# Side-chain changes in a minibinder for serine O-acetyltransferase

The target is serine O-acetyltransferase from Ruegeria arenilitoris.

Target sequence: MTDAIENKSQQRPETAFRVFLDDWRRHRPSGIRVMWALSVYRFGRFAAKRQVWLFRKVLGFIYTTIQPTSALLGGLYLERSTKVGEEPHFMHGGNIQINPGSVIGNRVGIMHGVTLGTGPHRENQQRITPVIGDDCFLGCNCSILGGVTIGDRSVVSANSLVISDVPPDSVAIGVPAKVVPKTLFGATK

Starting binder: MDEELLRRVREFVEERISSGEYADPESVDFDDFVEKLREYLPDYPYDPELMSVGQVFWYIYFYRR

Backbone model:
């Protein structure tokens, strides 16, 4: 789901720089503080993947020094080990908490107050943090907890609590969330 | 989920698109959208479900990356 994006980012500095520029272009009108936090995240991943030991250590130290500014200034807790795909859109930054074990796919929109957190370990499931598919939208103040999967092109509504898997092309709404087809809201697919 | 709420929010959105008020999706700010939606549905002024349903409609009809 996010492997292709990570492979692209890991392959060349040119590719990493393009991802960085794309993030800035996408957020520029309305989210300078979130753009900063996302830039710090991307830099941290770039730094961690350097092949030259000294270069990796120096850049890693710089990342560690600047990383706290992401939460303080941008309201986005996003540690560099977290897997985030291409073209994320963080709207209305503020109190966005993403557990590092989470995986976020491509083109995911995330509103303020979103929590991706751990949940109880379920029998026959080793993952305790969420996986978010491509082209999803996470509404403000929603909580997605545990080793659940949000299928591609799905929406988690504002103020919802998701503790079970959500299929693709669906809307999860309520506390606890119930799943309905996205077409009930007028979506074509 | 409250299916009557869904119907009323859909009606609100469709009426404002057809009247031209929401003809330009980029002009539809989420906060303003929710404020006007609350005025349209005064019996739901502090209903978390109103925000949840409203945000899904706003995302589907007006959100642009």
């Amino acid at each position: 789901m996010t492997d292709a994006i990570e492979n692209k980012s890991q392959q060349r500095p040119e590719t990493a720089f393009r991802v960085f520029l794309d993030d800035w272009r996408r957020h520029r009108p309305s989210g300078i503080r979130v753009m900063w936090a996302l830039s710090v995240y991307r830099f941290g991943r770039f730094a961690a993947k350097r092949q030259v030991w000294l270069f990796r250590k120096v850049l890693g130290f710089i990342y560690t020094t600047i990383q706290p500014t992401s939460a303080l200034l941008g309201g986005l807790y996003l540690e560099r080990s977290t897997k985030v795909g291409e073209e994320p859109h963080f709207m209305h930054g503020g109190n966005i908490q993403i557990n590092p074990g989470s995986v976020i796919g491509n083109r995911v929109g995330i509103m303020h107050g979103v929590t991706l957190g751990t949940g109880p370990h379920r029998e026959n499931q080793q993952r305790i943090t969420p996986v978010i598919g491509d082209d999803c939208f996470l509404g403000c103040n929603c909580s997605i907890l545990g080793g659940v999967t949000i299928g591609d092109r799905s929406v988690v509504s504002a103020n919802s609590l998701v503790i079970s898997d959500v299929p693709p092309d669906s809307v999860a709404i309520g506390v606890p969330a119930k799943v309905v087809p996205k077409t009930l809201f007028g979506a074509t697919k | 989920m409250d299916e009557e709420l869904l119907r009323r929010v859909r009606e609100f959105v469709e009426e404002r698109i057809s009247s031209g008020e929401y003809a330009d999706p980029e002009s539809v700010d989420f906060d303003d959208f929710v404020e006007k939606l609350r005025e349209y549905l005064p019996d739901y002024p502090y209903d978390p479900e109103l925000m949840s349903v409203g945000q899904v409609f706003w995302y589907i009809y007006f959100y642009r990356r």

All structures and effects described here are computed predictions and may not reflect real binding.

## Q55N

Binder Q55, in helix 3, packs against target F137, G139 and A158 and hydrogen-bonds to the backbone of C140 and A158. The predicted consequence of Q55N is stronger binding.

N55 keeps only the A158 contacts, while binder S52 gains a hydrogen bond to target S157. The shorter amide may let the helix settle better. This variant becomes the template, the design on which further changes are made.

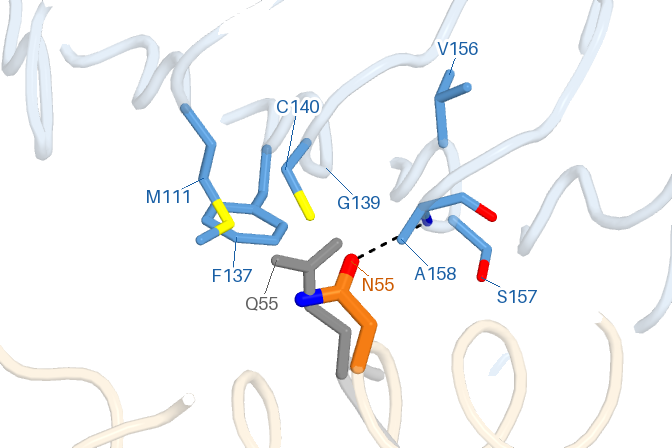
Q55N near target F137, C140 and A158, with the old side chain gray, the new one orange and target residues blue. The close-ups each come from a single predicted structure, whose polar contacts are dashed; only those that persist from model to model count as bonds in the text.

## L6F, M51E and Y61W

Binder L6, in helix 1, rests on target F185. In helix 3, M51 grazes target A158 and N159, and Y61 grazes F185 and G186. The variant is a predicted improvement on the template.

F6 covers target L184 and F185, E51 hydrogen-bonds to N159, and W61 bonds to the F185 backbone while packing on G186 and A187. Larger rings and new polar contacts plausibly help, though no single change can be credited. All three enter the template.

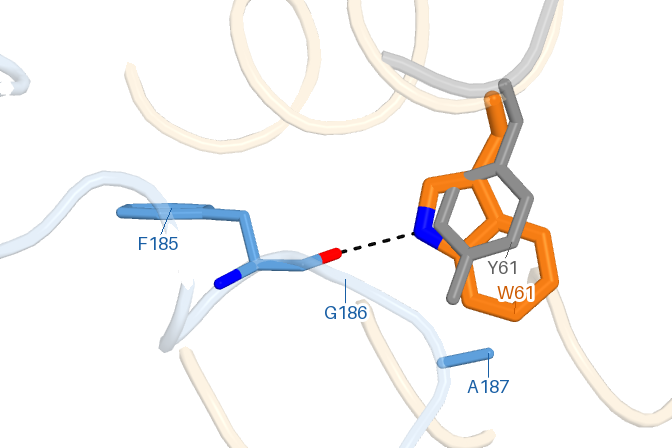
Y61W beside target F185, G186 and A187.

## F30Y

Binder F30, in helix 2, lies against target M111 and C140. F30Y is expected to leave the complex about as stable as before.

Y30 also reaches target H92, but binder S52 loses its bond to target S157, so gain and loss may cancel. The template keeps F30.

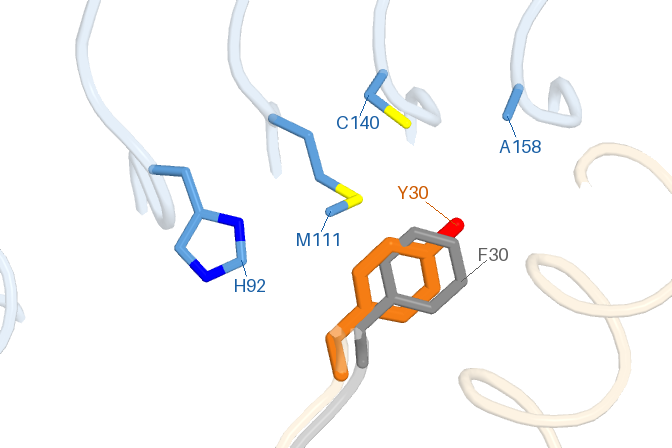
F30Y with target H92, M111 and C140.

## E3M

Binder E3, in helix 1, has no lasting contact with the target. With E3M, the modelled interaction is essentially undisturbed.

M3 makes no lasting contact either, which probably explains why swapping a charge for a hydrophobic chain matters so little. The template stays.

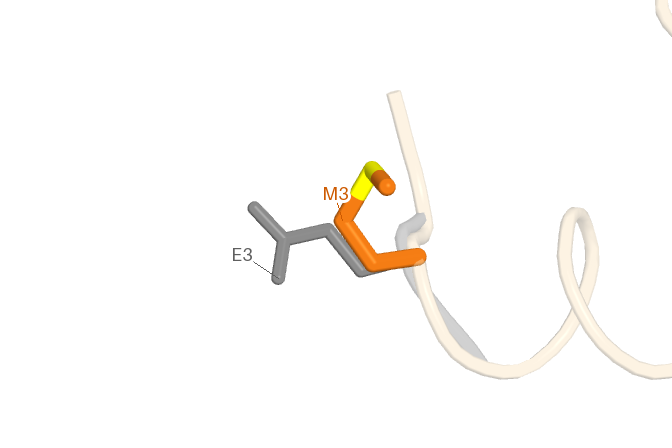
E3M, with no target residue close enough to draw.

## D24N, S27E and F30Y

Binder loop residues D24 and S27 sit clear of the target, while F30 touches target M111 and C140. This variant is predicted to bind far worse and is dropped.

N24 and E27 remain out of contact, Y30 touches only M111, and the bonds to target N159 and S157 from binder E51 and S52 disappear. Since F30Y alone is neutral, the loop changes or the combination seem responsible, perhaps by altering the binder's shape.

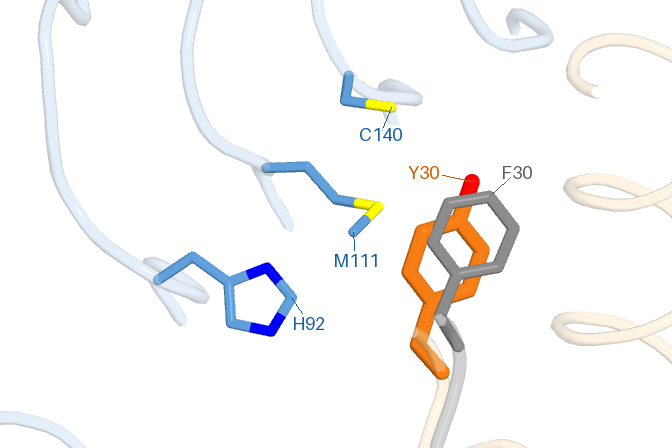
F30Y near target H92, M111 and C140.

## E51Q, V56F and F57I

Binder E51 bonds to target N159, V56 nestles among V155, S157, V171 and F185, and F57 leans on F185. The predicted consequence of these changes is much weaker binding.

The model cannot place this variant reliably, so its contacts are unknown. A ring may overfill the space that valine occupies, but the other changes could also contribute. None is kept.

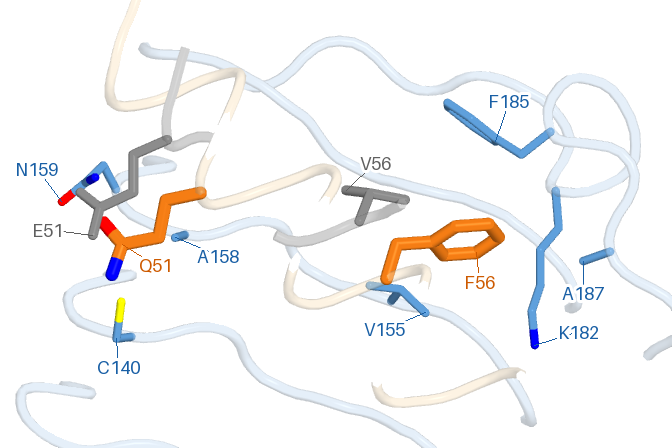
V56F and E51Q near target V155, N159 and F185.

## E14G, D29F and Y63K

Binder E14 and D29 only brush target T188 and H92, respectively. Y63, near the binder's C terminus, hydrogen-bonds to target H89 and packs against H89 and M91. The variant is a predicted regression from the template and is set aside.

None of the new residues holds a contact, and binder R10 loses its bonds to the backbone of target L184 and G186. Losing the tyrosine probably costs something, and glycine may also loosen helix 1.

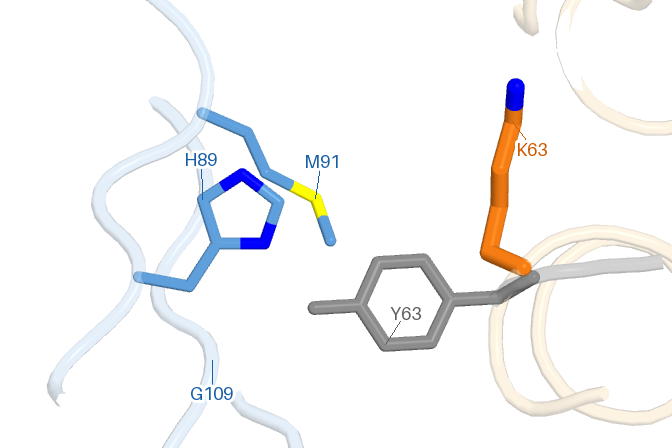
Y63K beside target H89 and M91.

## R65Q

R65, the binder's last residue, packs against target R107 and lies near the like charge of target R26. R65Q is expected to weaken the complex greatly.

No dependable binding arrangement emerges. Removing a repulsive charge might have seemed helpful, and the contacts do not explain so large a loss. The template keeps R65.

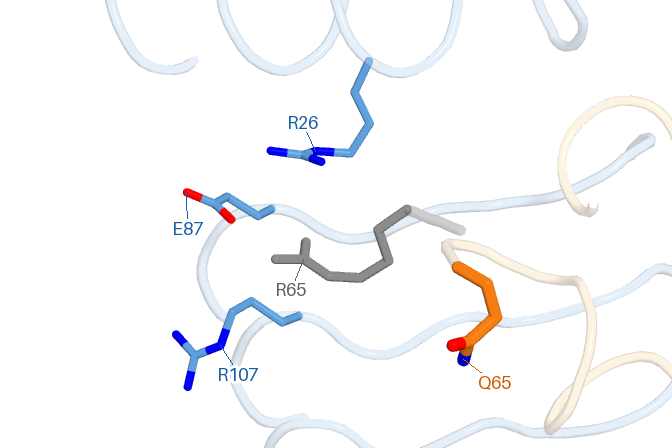
R65Q, overlaid on the template's pose, near target R26, E87 and R107.

## F6W

Binder F6 covers target L184 and F185. With F6W, the modelled interaction is severely undermined.

The binder's position becomes uncertain. This hydrophobic spot accommodates leucine or phenylalanine, so tryptophan's double ring is probably too bulky. F6 stays.

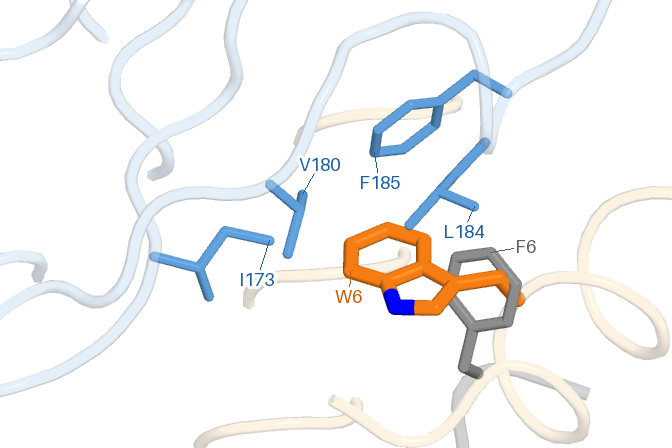
F6W near target I173, L184 and F185.

## D29S, P48S and Y59F

Binder D29 grazes target H92, the P48 backbone bonds to target N159, and Y59 rests on target F137 and V155. This variant is dropped, with far worse predicted binding.

S29 makes no steady contact, while S48 and F59 preserve their predecessors' contacts. Elsewhere, binder R10, W61 and R65 lose their hold on target G186, A187 and R107, respectively. The local contacts do not reveal which change is responsible.

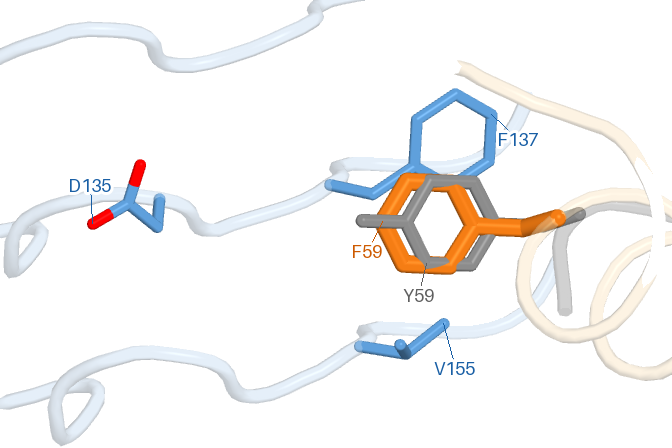
Y59F with target D135, F137 and V155.

## N55H, F57A and Y59E

Binder N55 bonds to and packs against target A158, F57 touches F185, and Y59 covers F137 and V155. The predicted consequence is a large loss of binding.

No reliable placement is found. Alanine removes a ring, glutamate brings charge to a hydrophobic patch, and histidine adds bulk, so any of them could be at fault. The template stands.

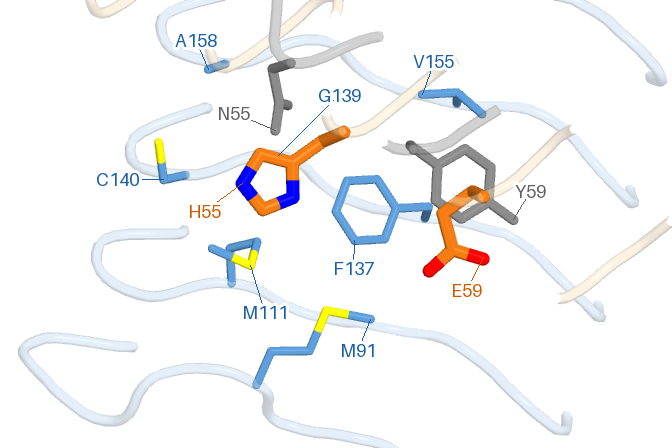
N55H and Y59E near target F137, V155 and A158.

## E3M, F30Y and P48Q

Binder E3 has no steady target contact, F30 touches target M111 and C140, and P48, in helix 3, bonds through its backbone to target N159. Together, the changes give a predicted improvement on the template.

M3 stays out of contact, Y30 adds target H92, and Q48 keeps the backbone bond while also packing against N159. Binder M1 picks up target I173. Because E3M and F30Y are each neutral alone, P48Q is a plausible contributor, but it is never tested separately. All three join the template.

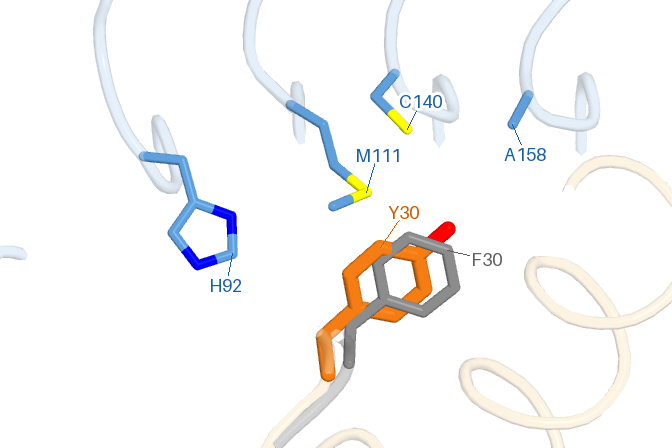
F30Y among target H92, M111, C140 and A158.

## Q48F, E51L and Y59L

Binder Q48 engages target N159, E51 now only skims C140, A158 and N159, and Y59 lies on F137 and V155. These changes are expected to weaken the complex sharply and are not kept.

The model settles on no trustworthy arrangement. Two hydrophobic residues may suit the polar surroundings of N159 poorly, and leucine may cover F137 less well than a ring.

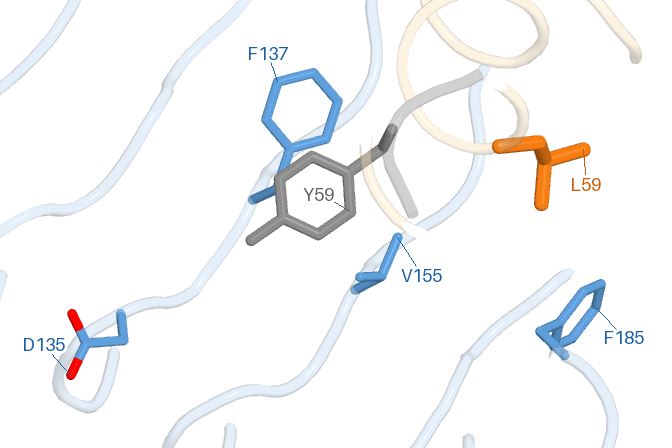
Y59L near target F137 and V155.

## Y30F, G54A and N55E

Binder Y30 touches target H92, M111 and C140, G54 has no steady target contact, and N55 engages target A158. With these changes, the modelled interaction is badly undermined, so the template stays.

The binder shifts. E55 keeps the A158 backbone bond and reaches target F137, but F30 and A54 hold no contacts, and binder Q48 and S52 let go of target N159 and S157. Added bulk or charge at positions 54 and 55 may displace helix 3.

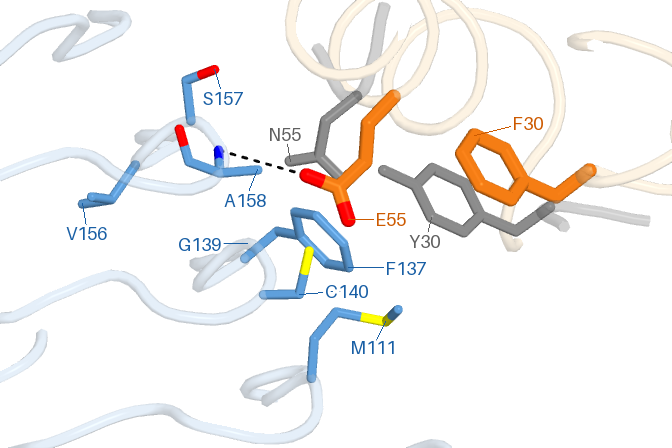
N55E and Y30F near target M111, F137, C140 and A158.

## Y63H

Binder Y63 hydrogen-bonds to target H89 and packs against H89 and M91. The Y63H variant is predicted to bind worse and is dropped.

H63 retains only M91. Like lysine earlier, histidine fails to engage H89, suggesting that tyrosine's long ring and hydroxyl provide the necessary reach.

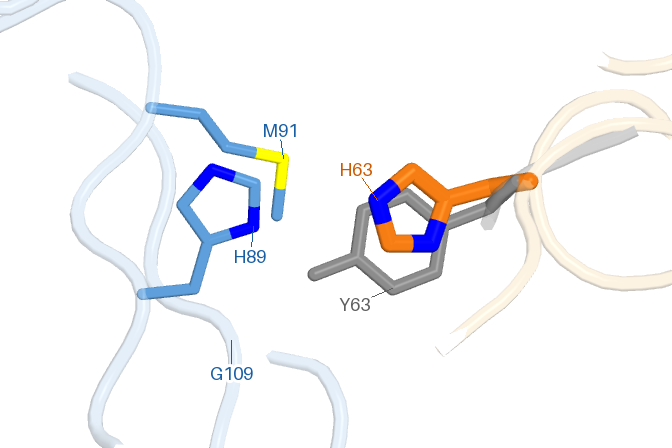
Y63H beside target H89 and M91.

## S52Y

Binder S52 hydrogen-bonds to target S157 and the A158 backbone, and touches I173. The predicted consequence of S52Y is far weaker binding.

The variant cannot be positioned with confidence. Tyrosine keeps a hydroxyl but carries it on a large ring, which probably cannot fit where serine tucks in. S52 remains.

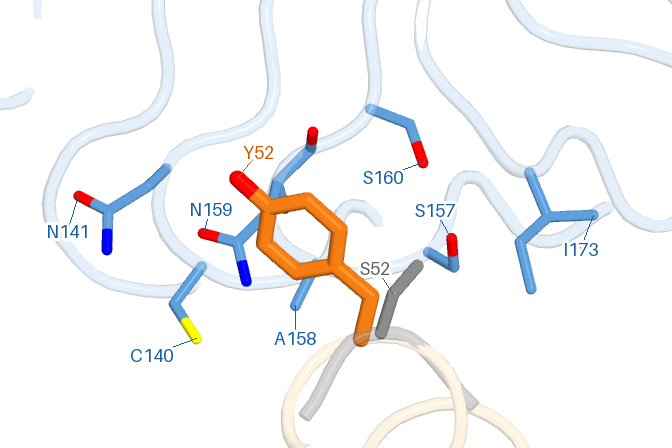
S52Y, overlaid on the template's pose, near target S157, A158 and I173.

## Q48L, E51D and R65I

Binder Q48 engages target N159, E51 skims C140, A158 and N159, and R65 now only brushes R107. The variant is a large predicted regression from the template and is discarded.

Its placement is uncertain. R65Q alone is similarly damaging, so losing the arginine may suffice, though the changes near N159 could also matter.

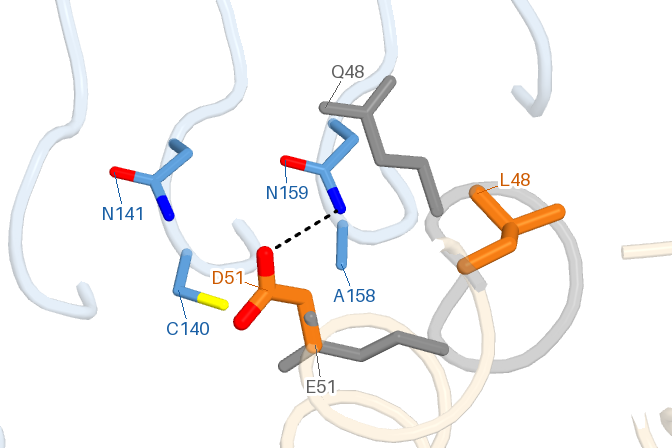
E51D and Q48L near target C140, A158 and N159.

## What the target wants from a binder

The best design carries E3M, L6F, F30Y, P48Q, M51E, Q55N and Y61W, and is predicted to bind far better than the starting binder.

Its sequence is: MDMELFRRVREFVEERISSGEYADPESVDYDDFVEKLREYLPDYPYDQELESVGNVFWYIWFYRR

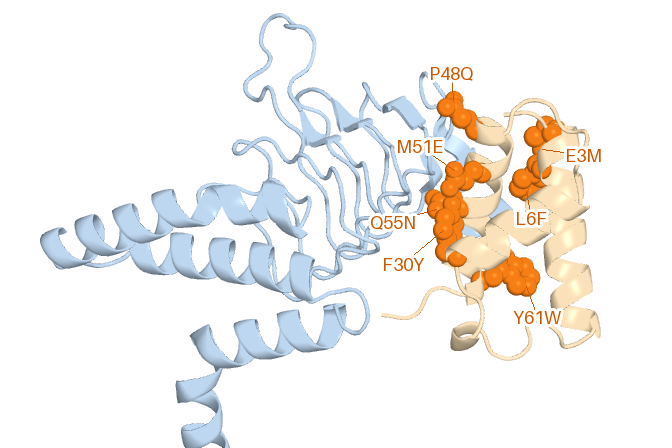
The final complex, with the target pale blue, the binder pale orange and side chains that differ from the start as orange spheres.

The predictions favor compact polar residues on helix 3, with binder S52 and N55 bonding to the target's S157–A158 stretch. Binder Q48 and E51 lie by target N159, although their individual contributions are unresolved.

Around target F185, the favored design places hydrophobic binder residues F6, V56, F57, I60 and W61, while R10 and W61 bond to the target backbone. Binder Y59 covers target F137 and V155, and Y63 supplies a ring and hydroxyl for H89 and M91. At binder position 30, either phenylalanine or tyrosine suits target M111 and C140.

The clearest changes to avoid are oversized rings at binder positions 6 and 52, histidine at 63, and glutamine in place of R65, whose value its contacts do not explain. Changes at positions 56, 57 and 59 also fare poorly in the predictions, but only ever in combination, so the case against each is less certain.